The surface this antibody Fv covers is mostly helical, with loop residues at its edges. It offers two phenylalanines and a methionine among many acidic and basic side chains, and belongs to a PII-like signaling protein from Methanomicrobia.

Target sequence: MFTEGMLLRIYISETAKINDRPAHKFLVEFFKDRGFPGCTVFRGMMGFGHEKEIRTVDVFRLSLDLPVVIDVVDTEERINEVLPDVEKMIHCGLVITQKVNMMRKYP

Starting binder: VH: EVTLKESGPALVKPTQTLTLTCTFSGFAISTKYDLIGWIRQPPGKALEWLANIGYNDEKDYNPSLKNRLTISKDTSKNQVVLTMTNMDPVDTATYYCARYENNTLRVWGQGTMVTVSS VL: DIQMTQSPSSLSASVGDRVTITCLASEDVKVALAWYQQKPGKAPKLLIYAVILLDSGVPSRFSGSGSGTDYTLTISSLQPEDFATYYCQQRYTLPITFGGGTKVEIK

Predicted complex (target, then binder):
Amino acid sequence: MFTEGMLLRIYISETAKINDRPAHKFLVEFFKDRGFPGCTVFRGMMGFGHEKEIRTVDVFRLSLDLPVVIDVVDTEERINEVLPDVEKMIHCGLVITQKVNMMRKYP
Amino acid sequence: EVTLKESGPALVKPTQTLTLTCTFSGFAISTKYDLIGWIRQPPGKALEWLANIGYNDEKDYNPSLKNRLTISKDTSKNQVVLTMTNMDPVDTATYYCARYENNTLRVWGQGTMVTVSS
Amino acid sequence: DIQMTQSPSSLSASVGDRVTITCLASEDVKVALAWYQQKPGKAPKLLIYAVILLDSGVPSRFSGSGSGTDYTLTISSLQPEDFATYYCQQRYTLPITFGGGTKVEIK
């Protein structure tokens, strides 16, 4: 049965840092610690941000500043509880939320 | 506003059973994220976690005290009750109840001092 | 059980000094690390959660850092109201455990 939920999606550079660690790694640990049922990181193949410089994996070894996307899906209440913390941790990037219909399968 | 207040006897004799009540307001234990915990602090010493209780009557106890502790709740009265058997003078401490917010012990009661002596 | 070892157990410092308190965990606690301030006769007050996040109303002179087993609370410019005992706490695994405390005294 599908229920109403919310997608939290975070766009940042692969080289962004939180606590002197890769931001995406810190965020995965953070969401796990807060009891979220899942968190997925995607690595972008190409994109640009505030620097207006196109970044791509096609330029081997020269740029490690590829975009990454972190997705978390939960109830609206849970996402809203964590948004202030995300705002404190993300200094450069894009954070969006989107209402979704979700079905979560449990073992 | 979320508040918690501990109540119970200030003095207990050795071997007696201590019963402490945490009365709370401003929230309900209605989701799996609604946990209340008990923590104690002997005079001049570090904090020690005792037990948690959650919505589905899920309970966690400090293993070093597990056979002495019982935690329960009465959601109609907004109360959580901790019972600790066979009290000893080393159990003299300030006892706190506290609410988890976003998996962090954020809101604490003022604490209640319990002295165990003859 | 995860043992939390704080150092120093006490220190004296002048107003304006930079104060650093360390906490060693016997195992990696990921981001499940918090810091509390306790003044005499009062309940503990949350300062920092998830290693680095300041609780609402906590002055910006407080900061947290660290990863794995080594964690640090820093007060960048000590103030008279910072006279208190400070505790680290992990909740990565049960039982929840606290450090032994660091008493900060103003000279």

None of these binders has been made or assayed, so every structure and binding effect is a prediction. Binder residues are marked HC (heavy chain) or LC (light chain), and unmarked residues are the target's. Numbering is sequential along each chain. Each design builds on the best design so far, and its mutations are kept only where stated.

## Design 1: HC E101G + LC A32S

HC Glu101 in CDR-H3 has no lasting target contact, while LC Ala32 in CDR-L1 just grazes Asp33. If both mutations are introduced, binding is predicted to improve, and both are kept.

LC Ser32 hydrogen-bonds to Asp33, whereas HC Gly101 makes no stable contact. A small hydroxyl beside a carboxylate plausibly explains the gain, though neither mutation is tested alone.

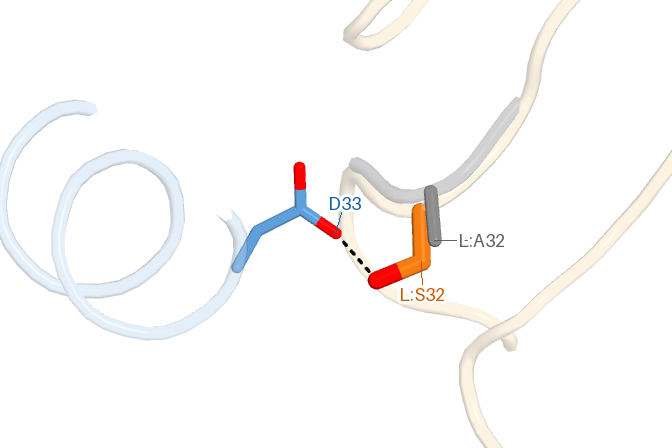
LC A32S beside Asp33, with the old side chain gray, the new one orange and the target blue. In every panel, a dashed line is a polar contact in that particular model; the text counts only contacts that most of the models share.

## Design 2: LC K30I + V51A + I52V

LC Lys30 rests against Glu29. In CDR-L2, LC Val51 brushes Asn19, and LC Ile52 lies on Asn19 and Phe26. In this mutant, predicted binding is greatly diminished.

No reliable bound arrangement emerges. Losing a positive charge near Glu29, or hydrophobic bulk over Phe26, could be responsible.

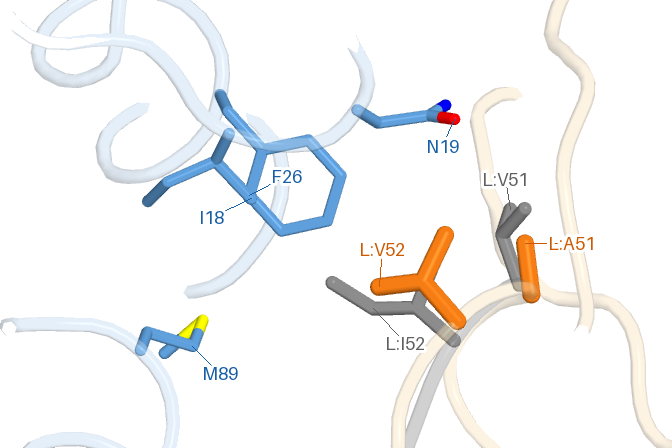
LC I52V + V51A with Ile18, Asn19, Phe26 and Met89.

## Design 3: LC V31I

LC Val31 in CDR-L1 nestles against the helical residues Phe26, Glu29 and Asp33. The computed call on isoleucine: about the same, so valine stays.

Isoleucine keeps those contacts and also reaches Phe30. The site seems to tolerate one more carbon without rewarding it.

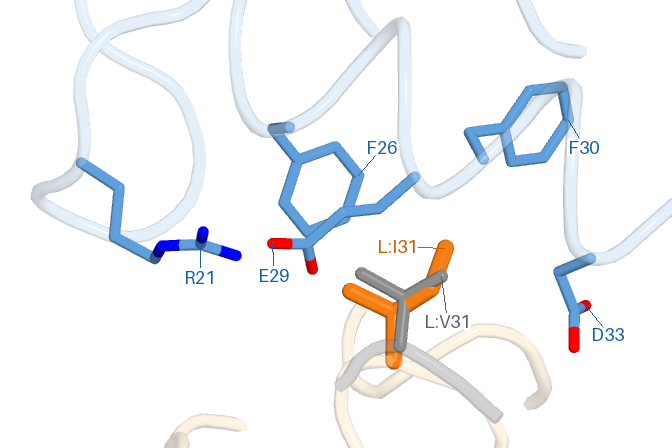
LC V31I with Phe26, Glu29, Phe30 and Asp33.

## Design 4: LC V31E

The same valine, against Phe26, Glu29 and Asp33, now becomes glutamate. This variant is expected to bind far less tightly than the best design so far.

Its placement on the target is uncertain, but a carboxylate between two acidic residues would probably be repelled.

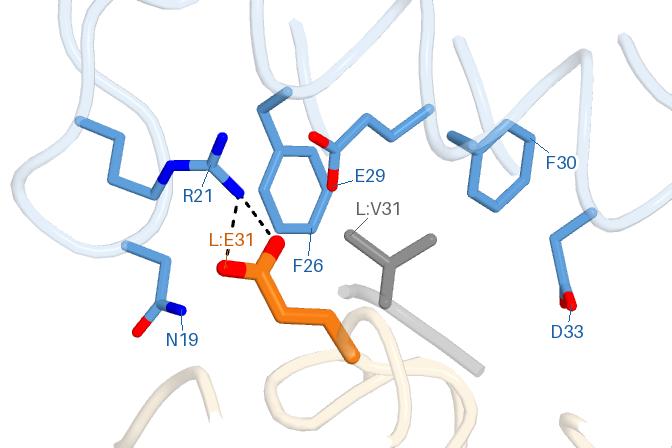
LC V31E with Phe26, Glu29, Phe30 and Asp33.

## Design 5: HC Y33H

HC Tyr33 in CDR-H1 leans on Gly35 and Arg78 and hydrogen-bonds to Asp74. The modeled complex suggests that histidine tightens binding, and it is kept.

HC His33 still touches Gly35 and Arg78, but its hydrogen bond goes to Arg78, which may be the more useful partner. HC Asn102 also switches from backbone to side chain in bonding to Arg34.

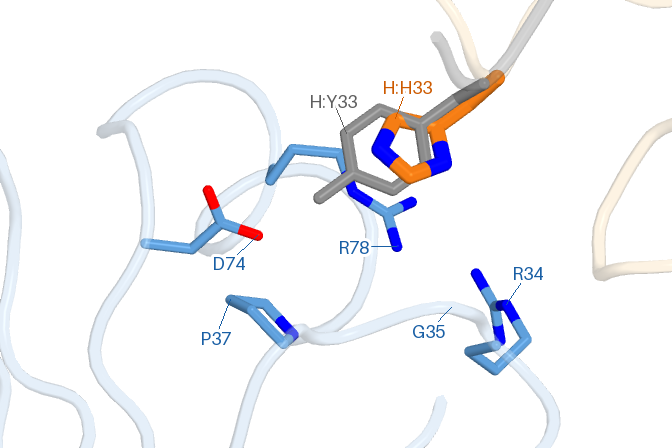
HC Y33H with Gly35, Asp74 and Arg78.

## Design 6: HC S30K + L35K + N102K

HC Ser30 and HC Leu35 have no persistent target contacts, while HC Asn102 in CDR-H3 touches and hydrogen-bonds to Arg34. If all three become lysine, binding is predicted to improve, and the set is kept.

Only HC Lys102 engages the target, lying along Arg34 and forming a salt bridge with Asp85 despite nearby Lys88. LC Arg91 regains the salt bridge to Asp33 seen in the starting binder, while HC Asn103 loses contacts with that residue. The charge pairs probably help, but the other lysines may contribute.

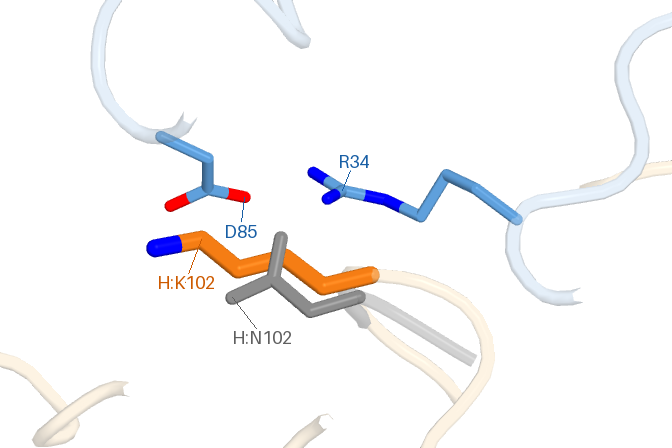
HC N102K with Arg34 and Asp85.

## Design 7: HC K102G + N103E

HC Lys102 pairs with Asp85, HC Asn103 hydrogen-bonds to the Asp33 backbone, and both touch Arg34. In this mutant, modeled binding is diminished.

Glycine loses the salt bridge and only skims Arg34. Glutamate touches Asp33 and Arg34 without the hydrogen bond, and HC His33 slips off Gly35. The lost polar links are a likely cause.

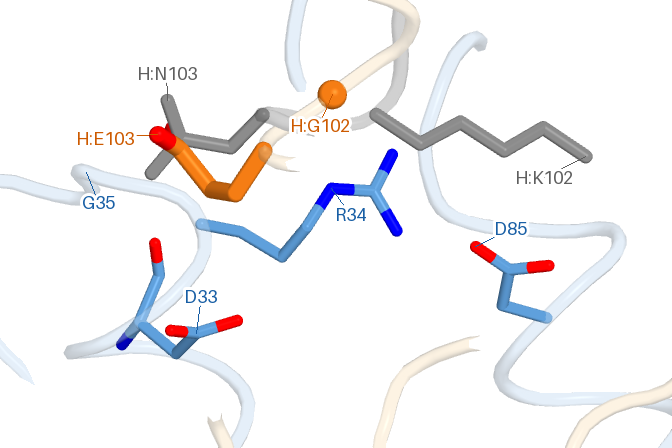
HC K102G + N103E with Asp33, Arg34, Gly35 and Asp85.

## Design 8: LC S32H

LC Ser32 hydrogen-bonds to Asp33. The predicted call on histidine: far worse.

Histidine also bonds to Asp33 and presses against it, while HC Asn103 loses contact with Arg34. Crowding is possible, but the contacts do not explain so large a drop.

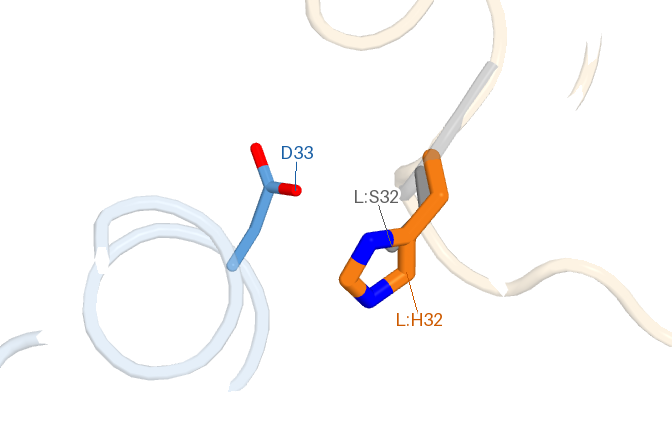
LC S32H beside Asp33.

## Design 9: HC N103Y + LC L54W

HC Asn103 touches Arg34 and bonds to the Asp33 backbone, while the backbone of LC Leu54 bonds to Lys88. This variant is predicted to bind much less tightly than the best design so far.

Tyrosine lies over Arg34 and Gly35, hydrogen-bonding to the Arg34 backbone and to Arg78. Tryptophan keeps the bond to Lys88 and adds side-chain contact. Extra contacts are no guarantee of improvement: the bulk or the lost Asp33 bond may outweigh them.

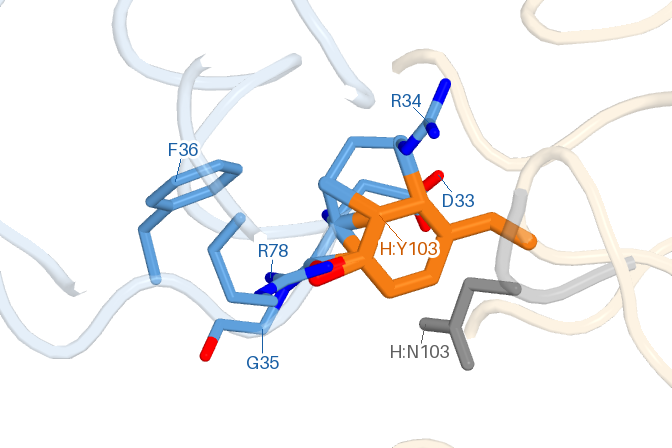
HC N103Y with Asp33, Arg34, Gly35 and Arg78.

## Design 10: HC K102R

HC Lys102 runs along Arg34 to reach Asp85. The modeled complex suggests that arginine leaves binding essentially unchanged, so lysine stays.

Arginine preserves both contacts, with its charge close to Arg34 instead of Lys88. Either long, positive side chain appears to serve.

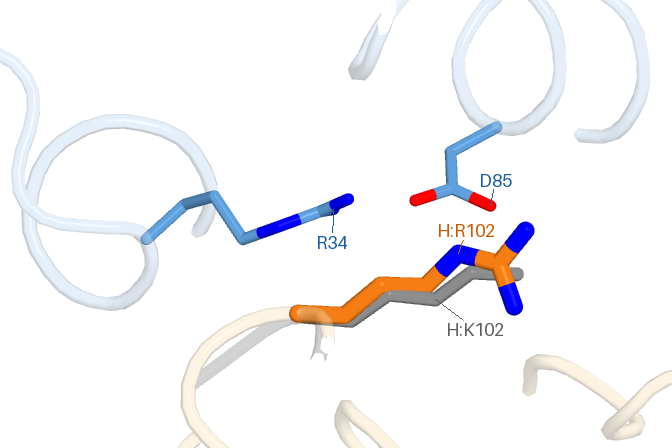
HC K102R with Arg34 and Asp85.

## Design 11: HC H33W + LC V31T + LC A50I

HC His33 contacts Gly35 and Arg78, LC Val31 now touches Phe26, Glu29, Phe30 and Asp33, and LC Ala50 sits on Phe30. If these mutations are introduced, binding is expected to weaken sharply.

The model yields no dependable complex. Two larger side chains and a hydroxyl beside the phenylalanines could each spoil the fit.

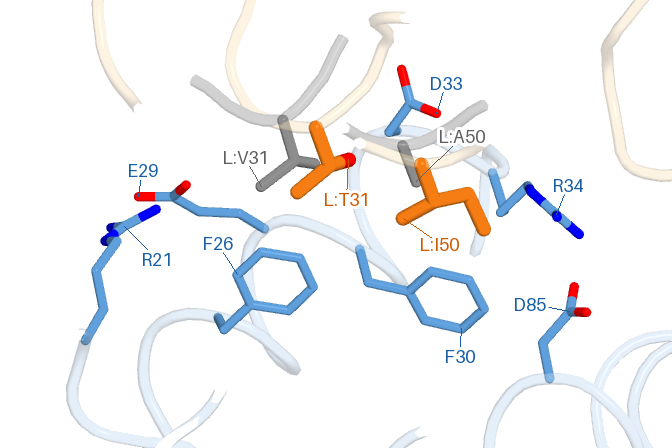
LC V31T + A50I with Phe26, Glu29, Phe30 and Asp33.

## Design 12: LC Y49Q

LC Tyr49, a framework residue, rests on Asp85 and hydrogen-bonds to it. In the glutamine mutant, computed binding is greatly diminished.

Glutamine bonds to Arg34 instead, as does the backbone of HC Lys102. These links apparently cannot replace a ring and hydroxyl that reach Asp85.

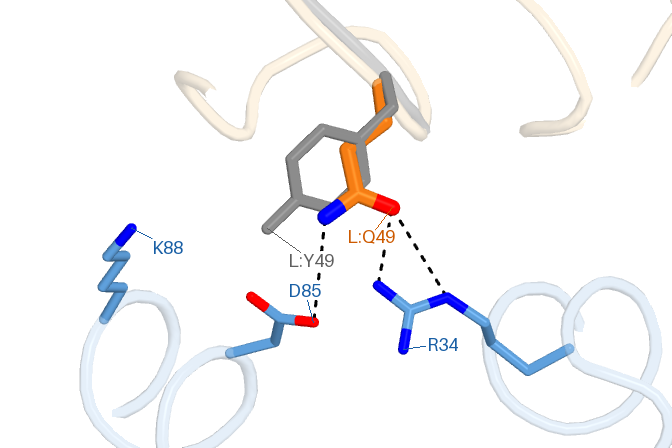
LC Y49Q with Arg34, Asp85 and Lys88.

## Design 13: LC V31W

LC Val31 sits among Phe26, Glu29, Phe30 and Asp33. The computed call on tryptophan: far worse.

No trustworthy pose is found. Since isoleucine is tolerated, the indole is probably too large for this site.

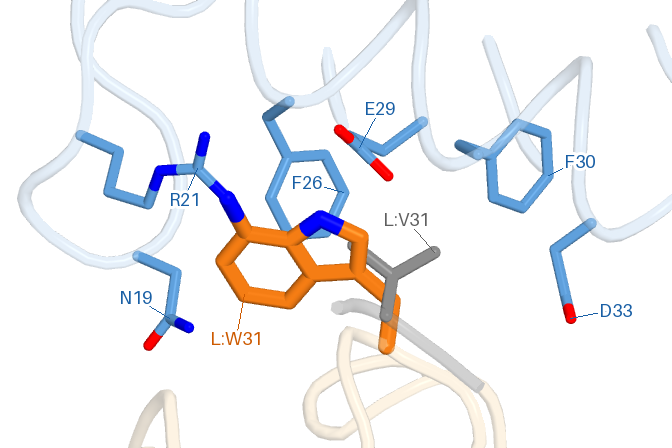
LC V31W with Phe26, Glu29, Phe30 and Asp33.

## Design 14: HC H33Y

HC His33, which touches Gly35 and bonds to Arg78, returns to tyrosine. This variant is predicted to bind about as tightly as the best design so far, and histidine stays.

Unlike the tyrosine replaced in design 5, this one hydrogen-bonds to Arg78. That bond may matter more than which ring supplies it, and a mutation's value can depend on the rest of the sequence.

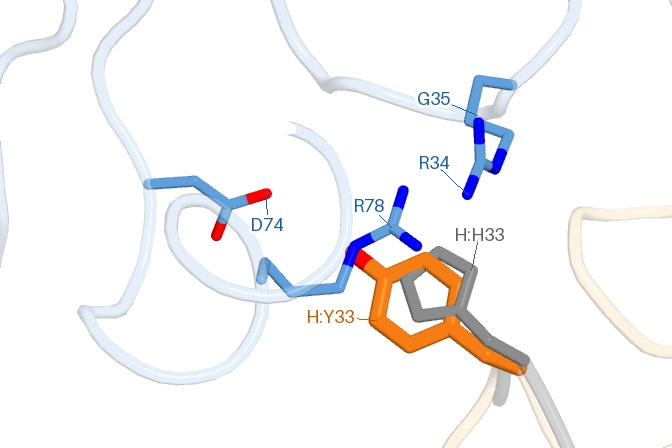
HC H33Y with Gly35, Asp74 and Arg78.

## Design 15: LC S32E + V51N

LC Ser32 bonds to Asp33, and LC Val51 lightly contacts Asn19. Modeling suggests that this pair greatly loosens binding.

The binder cannot be placed with confidence. Repulsion between the glutamate and Asp33 is a likely cause, though the asparagine may share the blame.

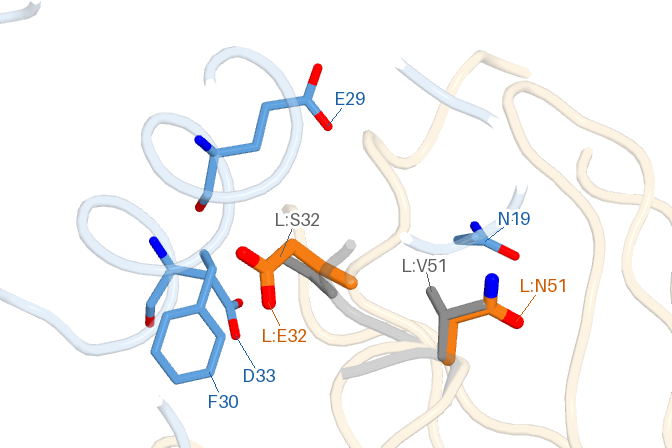
LC S32E + V51N, laid onto the earlier design's pose, with Asn19, Glu29, Phe30 and Asp33.

## Design 16: LC L53M + L54G + R91A

LC Leu53 touches Phe30, Asp85, Lys88 and Met89. LC Leu54 bonds through its backbone to Lys88, and LC Arg91 in CDR-L3 pairs with Asp33. If these mutations are introduced, binding is predicted to weaken.

Methionine misses Phe30, glycine hardly reaches Lys88, and alanine gives up the salt bridge. HC Asn103 shifts from Arg34 toward Asp33. Any of these losses could contribute.

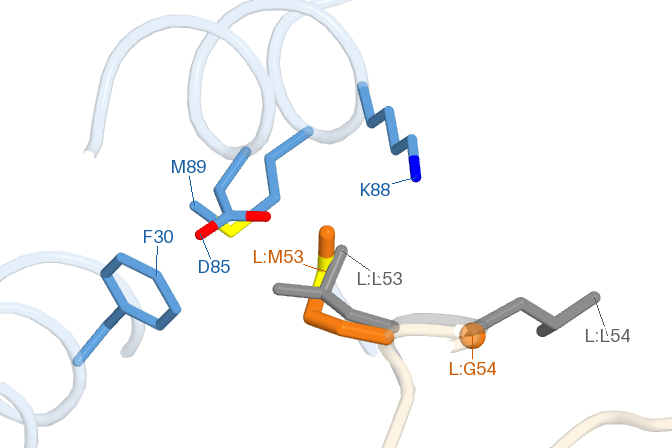
LC L53M + L54G with Phe30, Asp85, Lys88 and Met89.

## Design 17: LC Y49H + A50G + L53N

LC Tyr49 bonds to Asp85, LC Ala50 touches Phe30, and LC Leu53 spans Phe30, Asp85, Lys88 and Met89. This variant is expected to bind far less tightly than the best design so far.

Its contacts cannot be read reliably. The mutations probably strip nonpolar cover from Phe30 and Met89 and disturb the link to Asp85.

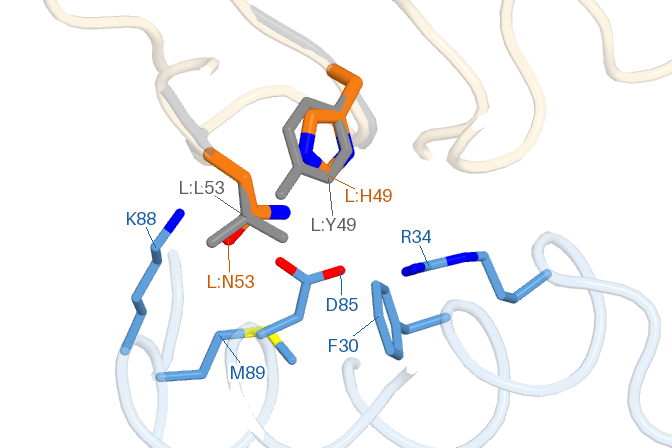
LC L53N + Y49H, laid onto the earlier design's pose, with Phe30, Asp85, Lys88 and Met89.

## What this target wants

The best design overall is design 6, carrying HC S30K + Y33H + L35K + E101G + N102K and LC A32S. Its predicted binding is far better than the starting binder's, with moderate confidence in the modeled interface.

Final binder: VH: EVTLKESGPALVKPTQTLTLTCTFSGFAIKTKHDKIGWIRQPPGKALEWLANIGYNDEKDYNPSLKNRLTISKDTSKNQVVLTMTNMDPVDTATYYCARYGKNTLRVWGQGTMVTVSS VL: DIQMTQSPSSLSASVGDRVTITCLASEDVKVSLAWYQQKPGKAPKLLIYAVILLDSGVPSRFSGSGSGTDYTLTISSLQPEDFATYYCQQRYTLPITFGGGTKVEIK

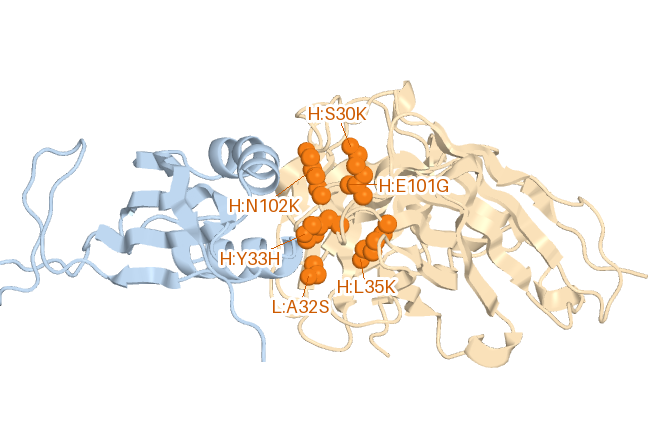
The final complex, with the target pale blue, the binder pale orange and side chains that differ from the start as orange spheres.

The predictions favor compact nonpolar side chains over Phe26, Phe30 and Met89: valine or isoleucine at LC 31, alongside LC Ala50, LC Ile52 and LC Leu53, although those three are changed only in combination with others.

They also favor partners for the target's charged residues. Asp33 takes a small hydrogen-bond donor in LC Ser32, a salt bridge from LC Arg91 and a bond to its backbone from HC Asn103. Asp85 takes LC Tyr49 and either lysine or arginine at HC 102, while Arg78 accepts histidine or tyrosine at HC 33.

The predictions argue against acidic side chains near Glu29 and Asp33, bulky rings at LC 31 or LC 32, and giving up the framework tyrosine that reaches Asp85.